# Antibody substitutions against a Myxococcia nucleotidyltransferase

The target is a polymerase beta nucleotidyltransferase domain-containing protein from Myxococcia, possibly a single domain of it.

Target sequence: MDLEPARDRILREVSAVAVIYLFGSAARDDLHASSDVDLAFLADRPLDPVARFALQERIAGDLHRDVDLVDLRTASTVMRVQVIVGGQILFERDPAERALFEASALGAYARLNEARRDILEDVRRSGRVHG

Starting antibody Fv, with heavy (HC) and light (LC) chains each numbered sequentially: VH: EVQLQQSGPELVQPGASVKISCKTSGYDFIDKLIHWVKQSHGKSLEWIGGIFPLLGVTSYKQSFKDKATLTVDKSSSTAYMELNSLTSEDSAVYYCATSRFDYWGQGTLVTVSA VL: DILLTQSPAILSVSPGERVSFSCRASQSIYNYLHWFQQRINGSPRLLIEYTTRLASGIPSRFSGSGSGTDFTLTINSVESEDIADYYCQQQLGTPRTFGSGTKLEIK

Computed backbone of the complex, before any changes:
Amino acid sequence: MDLEPARDRILREVSAVAVIYLFGSAARDDLHASSDVDLAFLADRPLDPVARFALQERIAGDLHRDVDLVDLRTASTVMRVQVIVGGQILFERDPAERALFEASALGAYARLNEARRDILEDVRRSGRVHG
Amino acid sequence: EVQLQQSGPELVQPGASVKISCKTSGYDFIDKLIHWVKQSHGKSLEWIGGIFPLLGVTSYKQSFKDKATLTVDKSSSTAYMELNSLTSEDSAVYYCATSRFDYWGQGTLVTVSA
Amino acid sequence: DILLTQSPAILSVSPGERVSFSCRASQSIYNYLHWFQQRINGSPRLLIEYTTRLASGIPSRFSGSGSGTDFTLTINSVESEDIADYYCQQQLGTPRTFGSGTKLEIK
Repeated sequence: MDLEPARDRILREVSAVAVIYLFGSAARDDLHASSDVDLAFLADRPLDPVARFALQERIAGDLHRDVDLVDLRTASTVMRVQVIVGGQILFERDPAERALFEASALGAYARLNEARRDILEDVRRSGRVHG
Repeated sequence: EVQLQQSGPELVQPGASVKISCKTSGYDFIDKLIHWVKQSHGKSLEWIGGIFPLLGVTSYKQSFKDKATLTVDKSSSTAYMELNSLTSEDSAVYYCATSRFDYWGQGTLVTVSA
Repeated sequence: DILLTQSPAILSVSPGERVSFSCRASQSIYNYLHWFQQRINGSPRLLIEYTTRLASGIPSRFSGSGSGTDFTLTINSVESEDIADYYCQQQLGTPRTFGSGTKLEIK
């Protein structure tokens, strides 16, 4: 499948894009004619949610498929890790900048896992039933 | 106030090396890429490469990969560029700049004697 | 590498005139085009980022336009302090590249 139309539209419509990823099952395998396309982008500032949804629908029109478009500036730590671990890079304005983003996201994920561990230990020490 | 202060002019012999410094202040050094740019006399600006201080991750223009080495000293908020095996073609003014190119050092003149 | 071609090499104008600088990219760079001013013996100074975004502290007489491959920097009323070389730069990818520059002279 040719993803150039999607990459091109993101670069035309979103200001200061640093990275674009293809992720999900499409990043690992050839797409079937009706498969959904999972795309993510990182820009200097978050895209307005209404604009992001409108862009998502225009890309879906370009590809003739359902599209899920993720703004990495506002995405959860878990979502960022899912994108960078399993994703394929469609665009990067600077590989060093992307490397910094990925390292920061993985670090945040590691600290998230530490915080969950600490909460469970507090429940164990206090004797309260974990809900 | 963001400032980039570069080391002074260098007059060097062919075949030698030179190390130019770029001391930064007024912003968080760790979080910003530092770019290096060459300007030969009467010519345009040419990007050499950049370095992210936090990880030491570098990007280089291919033609400079064997010529320039970018490093940082986090404790002094200073970026460095070392140029090796100097020739007359390396004579230029060299600039450091912040990641968006919105702040520039004053330039360092390197002159390689014939 | 993305080639940026600036024209003309020299612009000569009188104070108060409107002047435009041209930059053409060898391939689409979307809006990833930035403009710099360099006065004699000075460092480059960012004027415009991402085609139209005026940099902090830059006078409103400066503006940028264009997209894709054709870009323009405009000074709507030239002042004597605007005597300088002007460069475009692309930041779509690495290596970053600059145009050859246009020299502005004031009569």

Every structure and outcome here comes from a model's prediction, not from an experiment.

## HC CDR2 and the light-chain loops

Should we worry that HC L55H, LC Y30W and LC Y50F might spoil binding? Yes, binding is predicted to worsen greatly, and the starting design remains the parent sequence. Originally, HC Leu55 rests against target Leu100, LC Tyr30 hydrogen-bonds to target Asp8 beside Leu11 and Arg12, and LC Tyr50 hydrogen-bonds to target Arg93. The substitutions remove both hydroxyls and make a hydrophobic contact more polar. Any of these could matter, but the new design cannot be placed reliably on the target.

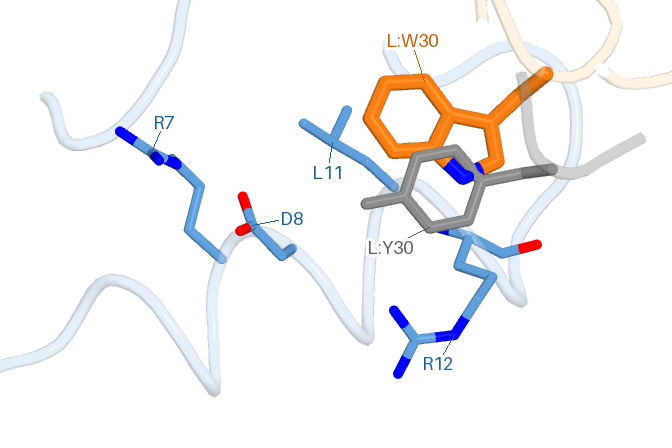
LC Y30W is shown near target Arg7, Asp8, Leu11 and Arg12, with the old side chain gray, the new one orange and target residues blue. Here and below, any dashes link polar atoms that lie close in one sampled model; the text goes by what most predictions agree on, which may be fewer bonds.

Is it true that HC F52M would impair recognition of the target? No, predicted recognition improves, and this design becomes the parent sequence. In CDR2, HC Phe52 contacts only target Leu100, whereas methionine reaches Ala99 too. The gain belongs to this lone substitution, perhaps because a flexible, nonpolar side chain fits the helix surface more closely.

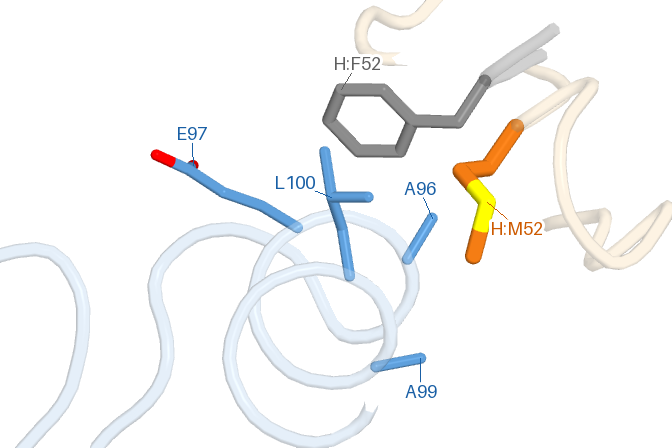
HC F52M is shown beside target Ala96, Glu97, Ala99 and Leu100.

Would HC L54I, LC Y30F and LC R96G make the binder better? Probably not; the prediction is far worse, so the parent sequence stays. HC Leu54 normally touches target Leu100. Phenylalanine cannot keep LC Tyr30's hydrogen bond to target Asp8, and glycine cannot replace LC Arg96's salt bridge to target Asp94. These losses are plausible causes, though no dependable binding arrangement emerges to test them.

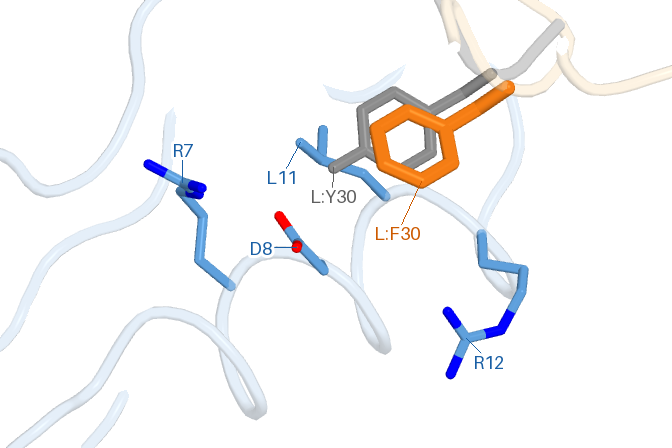
LC Y30F is shown near target Arg7, Asp8, Leu11 and Arg12.

## The CDR1 loops and LC CDR3

Is there reason to fear that HC K32M, HC L33H and LC G93R might damage binding? No, predicted binding is about the same, and none is carried forward. HC Met32 loses lysine's marginal contact with target Leu100, while HC His33 keeps leucine's contact with target Glu97 but not Ala96. LC Arg93 reaches target Phe91 and Arg93, where glycine offers little. The antibody shifts and LC Tyr50 loses its hydrogen bond, so gains and losses may cancel.

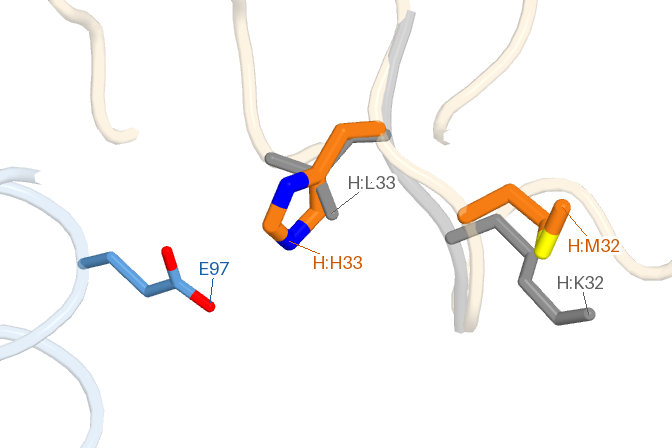
HC L33H and HC K32M are shown with target Glu97, the old binder overlaid on the new pose.

True or false: would LC N31I, LC T94S and LC R96K weaken recognition? True, predicted recognition suffers badly, and the parent sequence stands. LC Ile31 makes fuller contact with target Ser15 than asparagine does, but LC Ser94 loses threonine's contact with target Asp94. LC Lys96 keeps the salt bridge to that aspartate while losing arginine's hydrogen bond to the target Arg93 backbone. Retaining the charge pair appears insufficient, although no single substitution can be blamed.

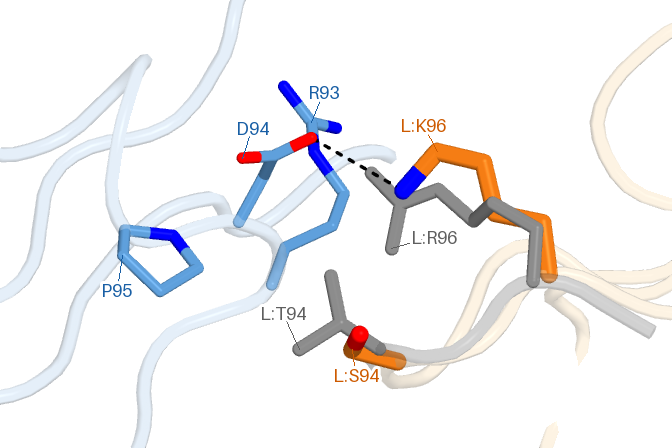
LC R96K and LC T94S are shown beside target Arg93, Asp94 and Pro95.

## The target's helices and adjoining loops

Would HC M52Y, HC V57I and LC Y32K improve the binder? Probably, yes; the prediction is better, and all three enter the parent sequence. HC Tyr52 gives up methionine's contact with target Ala99, but hydrogen-bonds to Asp94 and lies against Ala96, Glu97 and Leu100. HC Ile57 adds target Leu100 to valine's contacts with Ala96 and Ala99.

LC Lys32 trades tyrosine's nonpolar contacts and its bond to the target Val17 backbone for bonds to the backbone of Leu11, Val14 and Ser15. An amino group suits the carbonyls exposed where a helix ends. HC Ser59 and LC Asn31 also gain hydrogen bonds, to target Asp94 and Ser15 respectively, while LC Tyr50 loses its own. The credit cannot be divided among the substitutions.

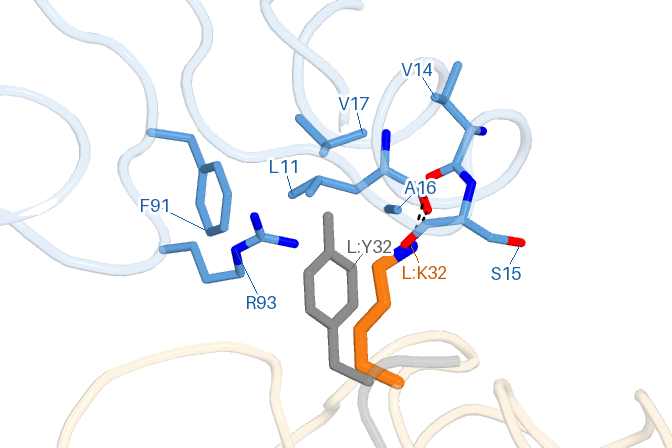
LC Y32K is shown among target Leu11, Val14, Ser15, Ala16, Val17, Phe91 and Arg93.

Should we be concerned that HC I57Y, LC G93V and LC R96Y might ruin binding? No, they are predicted to enhance it, and this design becomes the parent sequence. HC Tyr57 keeps isoleucine's contacts with target Ala99 and Leu100 but leaves Ala96. LC Val93 supplies a nonpolar side chain against target Phe91, where glycine has none.

LC Arg96 by this point sits near the similarly charged target Arg93. Tyrosine lies against that arginine instead, and LC Thr94 gains a hydrogen bond to its backbone. Relief of repulsion and added packing may both contribute.

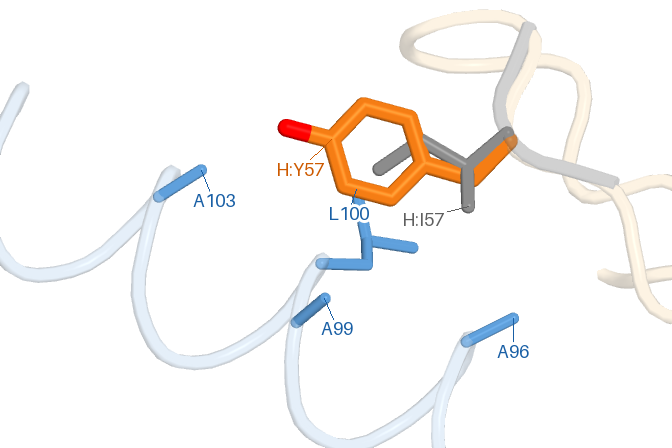
HC I57Y is shown beside target Ala96, Ala99, Leu100 and Ala103.

Is it fair to say that HC S59R, LC K32M and LC Y50W would hinder recognition? Yes, predicted recognition falls sharply, and the substitutions are dropped. Methionine cannot reproduce LC Lys32's backbone hydrogen bonds. Arginine is much larger than HC Ser59, which bonds to target Asp94, and tryptophan adds bulk where LC Tyr50 meets target Ser15 and Ala16. Lost bonds or crowding could be responsible, but the modelled complex is too uncertain to tell.

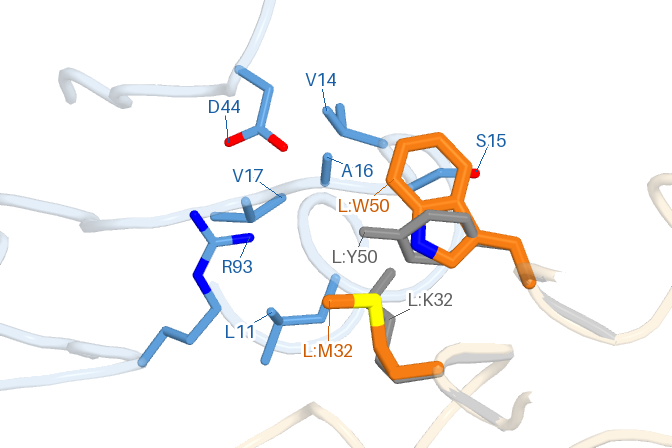
LC K32M and LC Y50W are overlaid on the earlier design's pose, with target Leu11, Val14, Ser15, Ala16, Val17, Asp44 and Arg93.

## The surface from target Phe91 to Ala103

Would HC Y57N, LC R53K and LC Y96H give a better binder? Probably not; the prediction is essentially unchanged, and the parent sequence is kept. HC Asn57 exchanges tyrosine's nonpolar contacts for a hydrogen bond to the target Ala96 backbone, which may compensate. Neither residue at LC 53 contacts the target consistently. LC His96 only grazes target Arg93, and LC Thr94 loses a bond to that residue's backbone, apparently at little overall cost.

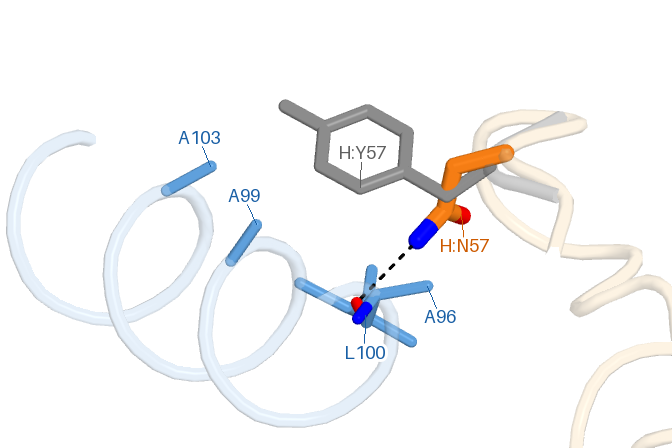
HC Y57N is shown beside target Ala96, Ala99, Leu100 and Ala103.

Need we worry that HC Y52I, LC Y50R and LC Y96P might disrupt binding? Yes, predicted binding is much poorer, so none is retained. HC Ile52 keeps only target Leu100, losing tyrosine's wider coverage and its bond to Asp94. LC Arg50 keeps target Ser15 but loses Ala16, and LC Pro96 no longer engages target Arg93. LC Asn31 also loses its hydrogen bond. A new bond from LC Thr94 to target Asp94 seems unable to offset these losses.

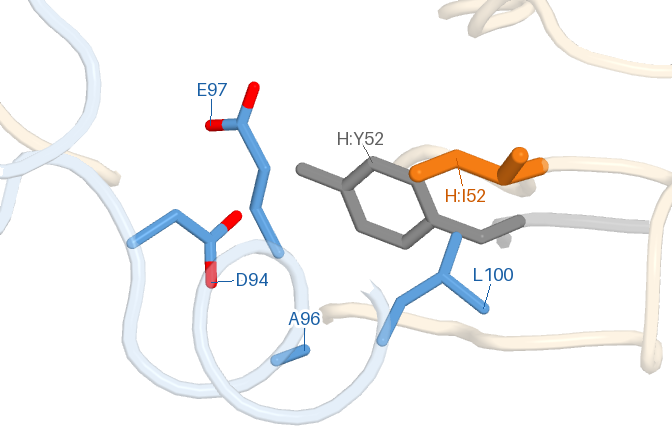
HC Y52I is shown beside target Asp94, Ala96, Glu97 and Leu100.

Is it true that HC Y57E, HC S59I and LC L92W would compromise recognition? It is, and the predicted decline is large, leaving the parent sequence in place. No trustworthy complex is obtained, so explanations are tentative. HC Glu57 puts a charge where tyrosine covers target Ala99 and Leu100. Isoleucine lacks the hydroxyl that links HC Ser59 to target Asp94, and tryptophan may be too large for LC Leu92's place against target Phe91.

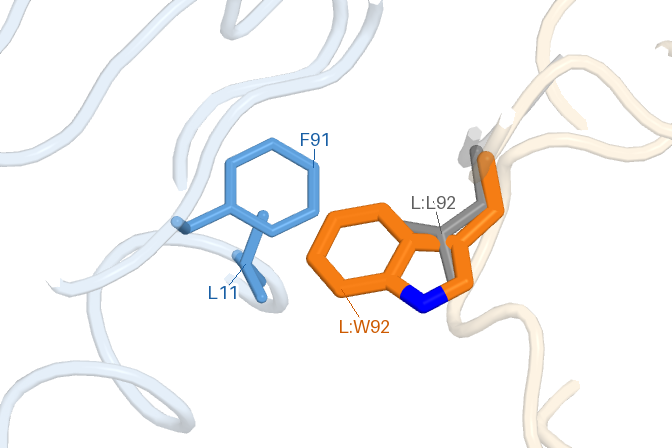
LC L92W is overlaid on the earlier design's pose, with target Leu11 and Phe91.

Would HC Y52W, HC S59T and LC V93T strengthen the binder? Probably not; predicted binding holds level, and they are not adopted. HC Trp52 and HC Thr59 both preserve hydrogen bonds to target Asp94, and the threonine adds one to the Ala96 backbone. LC Thr93 gives up valine's contact with target Phe91, and LC Thr94 loses a bond to the target Arg93 backbone. Keeping both donors to the aspartate may explain the tolerance.

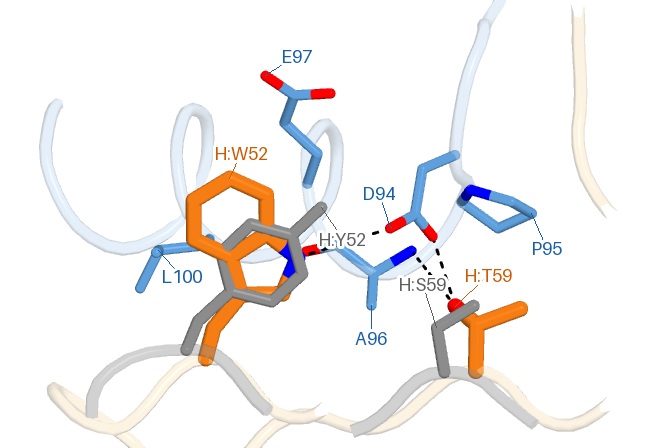
HC Y52W and HC S59T are shown beside target Asp94, Pro95, Ala96, Glu97 and Leu100.

Should we fear that HC L55I, LC T94L and LC Y96I might undermine binding? Yes, the model predicts a steep drop, and the parent sequence stays. Isoleucine reshapes the side chain with which HC Leu55 meets target Leu100. Leucine removes LC Thr94's hydroxyl beside the target Arg93 backbone, and isoleucine removes the LC Tyr96 ring that lies against that arginine. This polar loop may suit aliphatic partners poorly, though the design's position is too doubtful to confirm it.

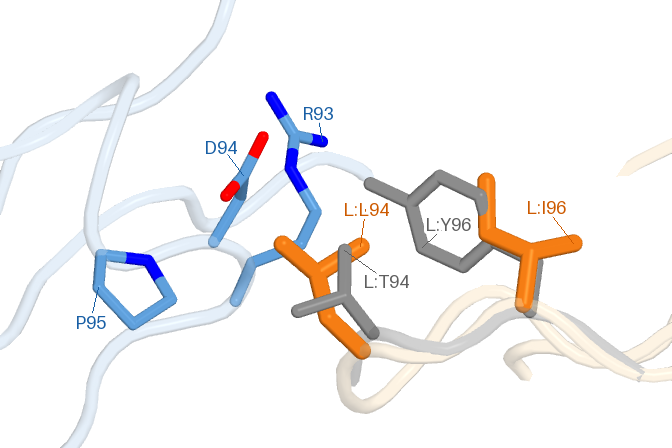
LC T94L and LC Y96I are overlaid on the earlier design's pose, with target Arg93, Asp94 and Pro95.

True or false: would HC K32H, HC G56A and HC Y57I impair recognition? False, predicted recognition stays steady, and the parent sequence is unchanged. HC positions 32 and 56 make no lasting target contact before or after. HC Ile57 keeps target Leu100 and swaps tyrosine's Ala99 contact for Ala96, plausibly an even trade.

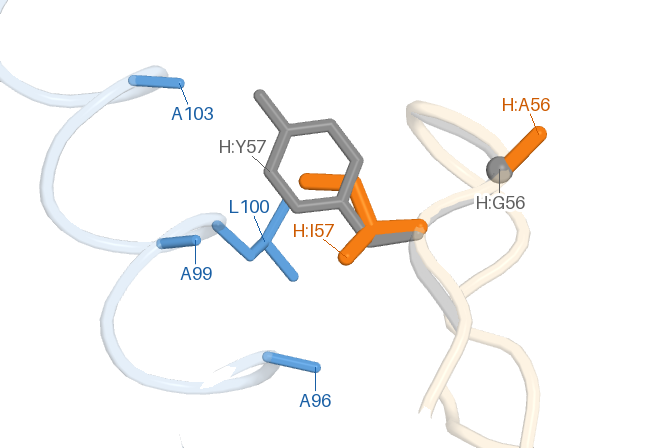
HC Y57I and HC G56A are shown with target Ala96, Ala99, Leu100 and Ala103.

## What this target wants from a binder

The best design differs from the start by HC F52Y, HC V57Y, LC Y32K, LC G93V and LC R96Y. Its predicted binding is far better, and its interface is modelled with confidence.

Final sequence: VH: EVQLQQSGPELVQPGASVKISCKTSGYDFIDKLIHWVKQSHGKSLEWIGGIYPLLGYTSYKQSFKDKATLTVDKSSSTAYMELNSLTSEDSAVYYCATSRFDYWGQGTLVTVSA VL: DILLTQSPAILSVSPGERVSFSCRASQSIYNKLHWFQQRINGSPRLLIEYTTRLASGIPSRFSGSGSGTDFTLTINSVESEDIADYYCQQQLVTPYTFGSGTKLEIK

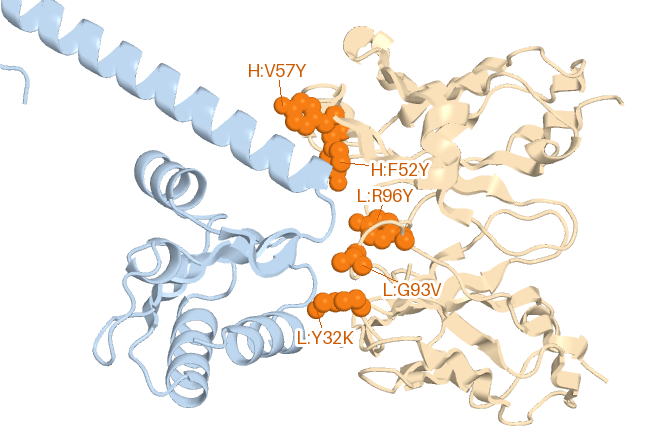
The whole final complex is shown with the target pale blue, the binder pale orange and side chains that differ from the start as orange spheres.

Around target Asp94, the predictions favor hydrogen-bond donors: tyrosine or tryptophan at HC 52, and serine or threonine at HC 59. They favor nonpolar cover for target Leu100, supplied by HC Leu54, Leu55 and the ring at HC 52. HC 57 is more permissive, accepting tyrosine, isoleucine or asparagine.

On the light chain, the predictions favor Tyr30 bonding to target Asp8, Asn31 bonding to target Ser15, Lys32 meeting the nearby backbone, and Tyr50 against target Ala16. LC Leu92 and Val93 cover target Phe91. Target Arg93 is suited by LC Thr94 along its backbone and a ring at LC 96, where histidine is tolerated in place of tyrosine.

The predictions argue against removing these donors, putting a positive charge beside target Arg93, placing glutamate at HC 57, or enlarging LC 50 and LC 92. These cautions come from substitutions made in groups, so the cost of each alone remains uncertain.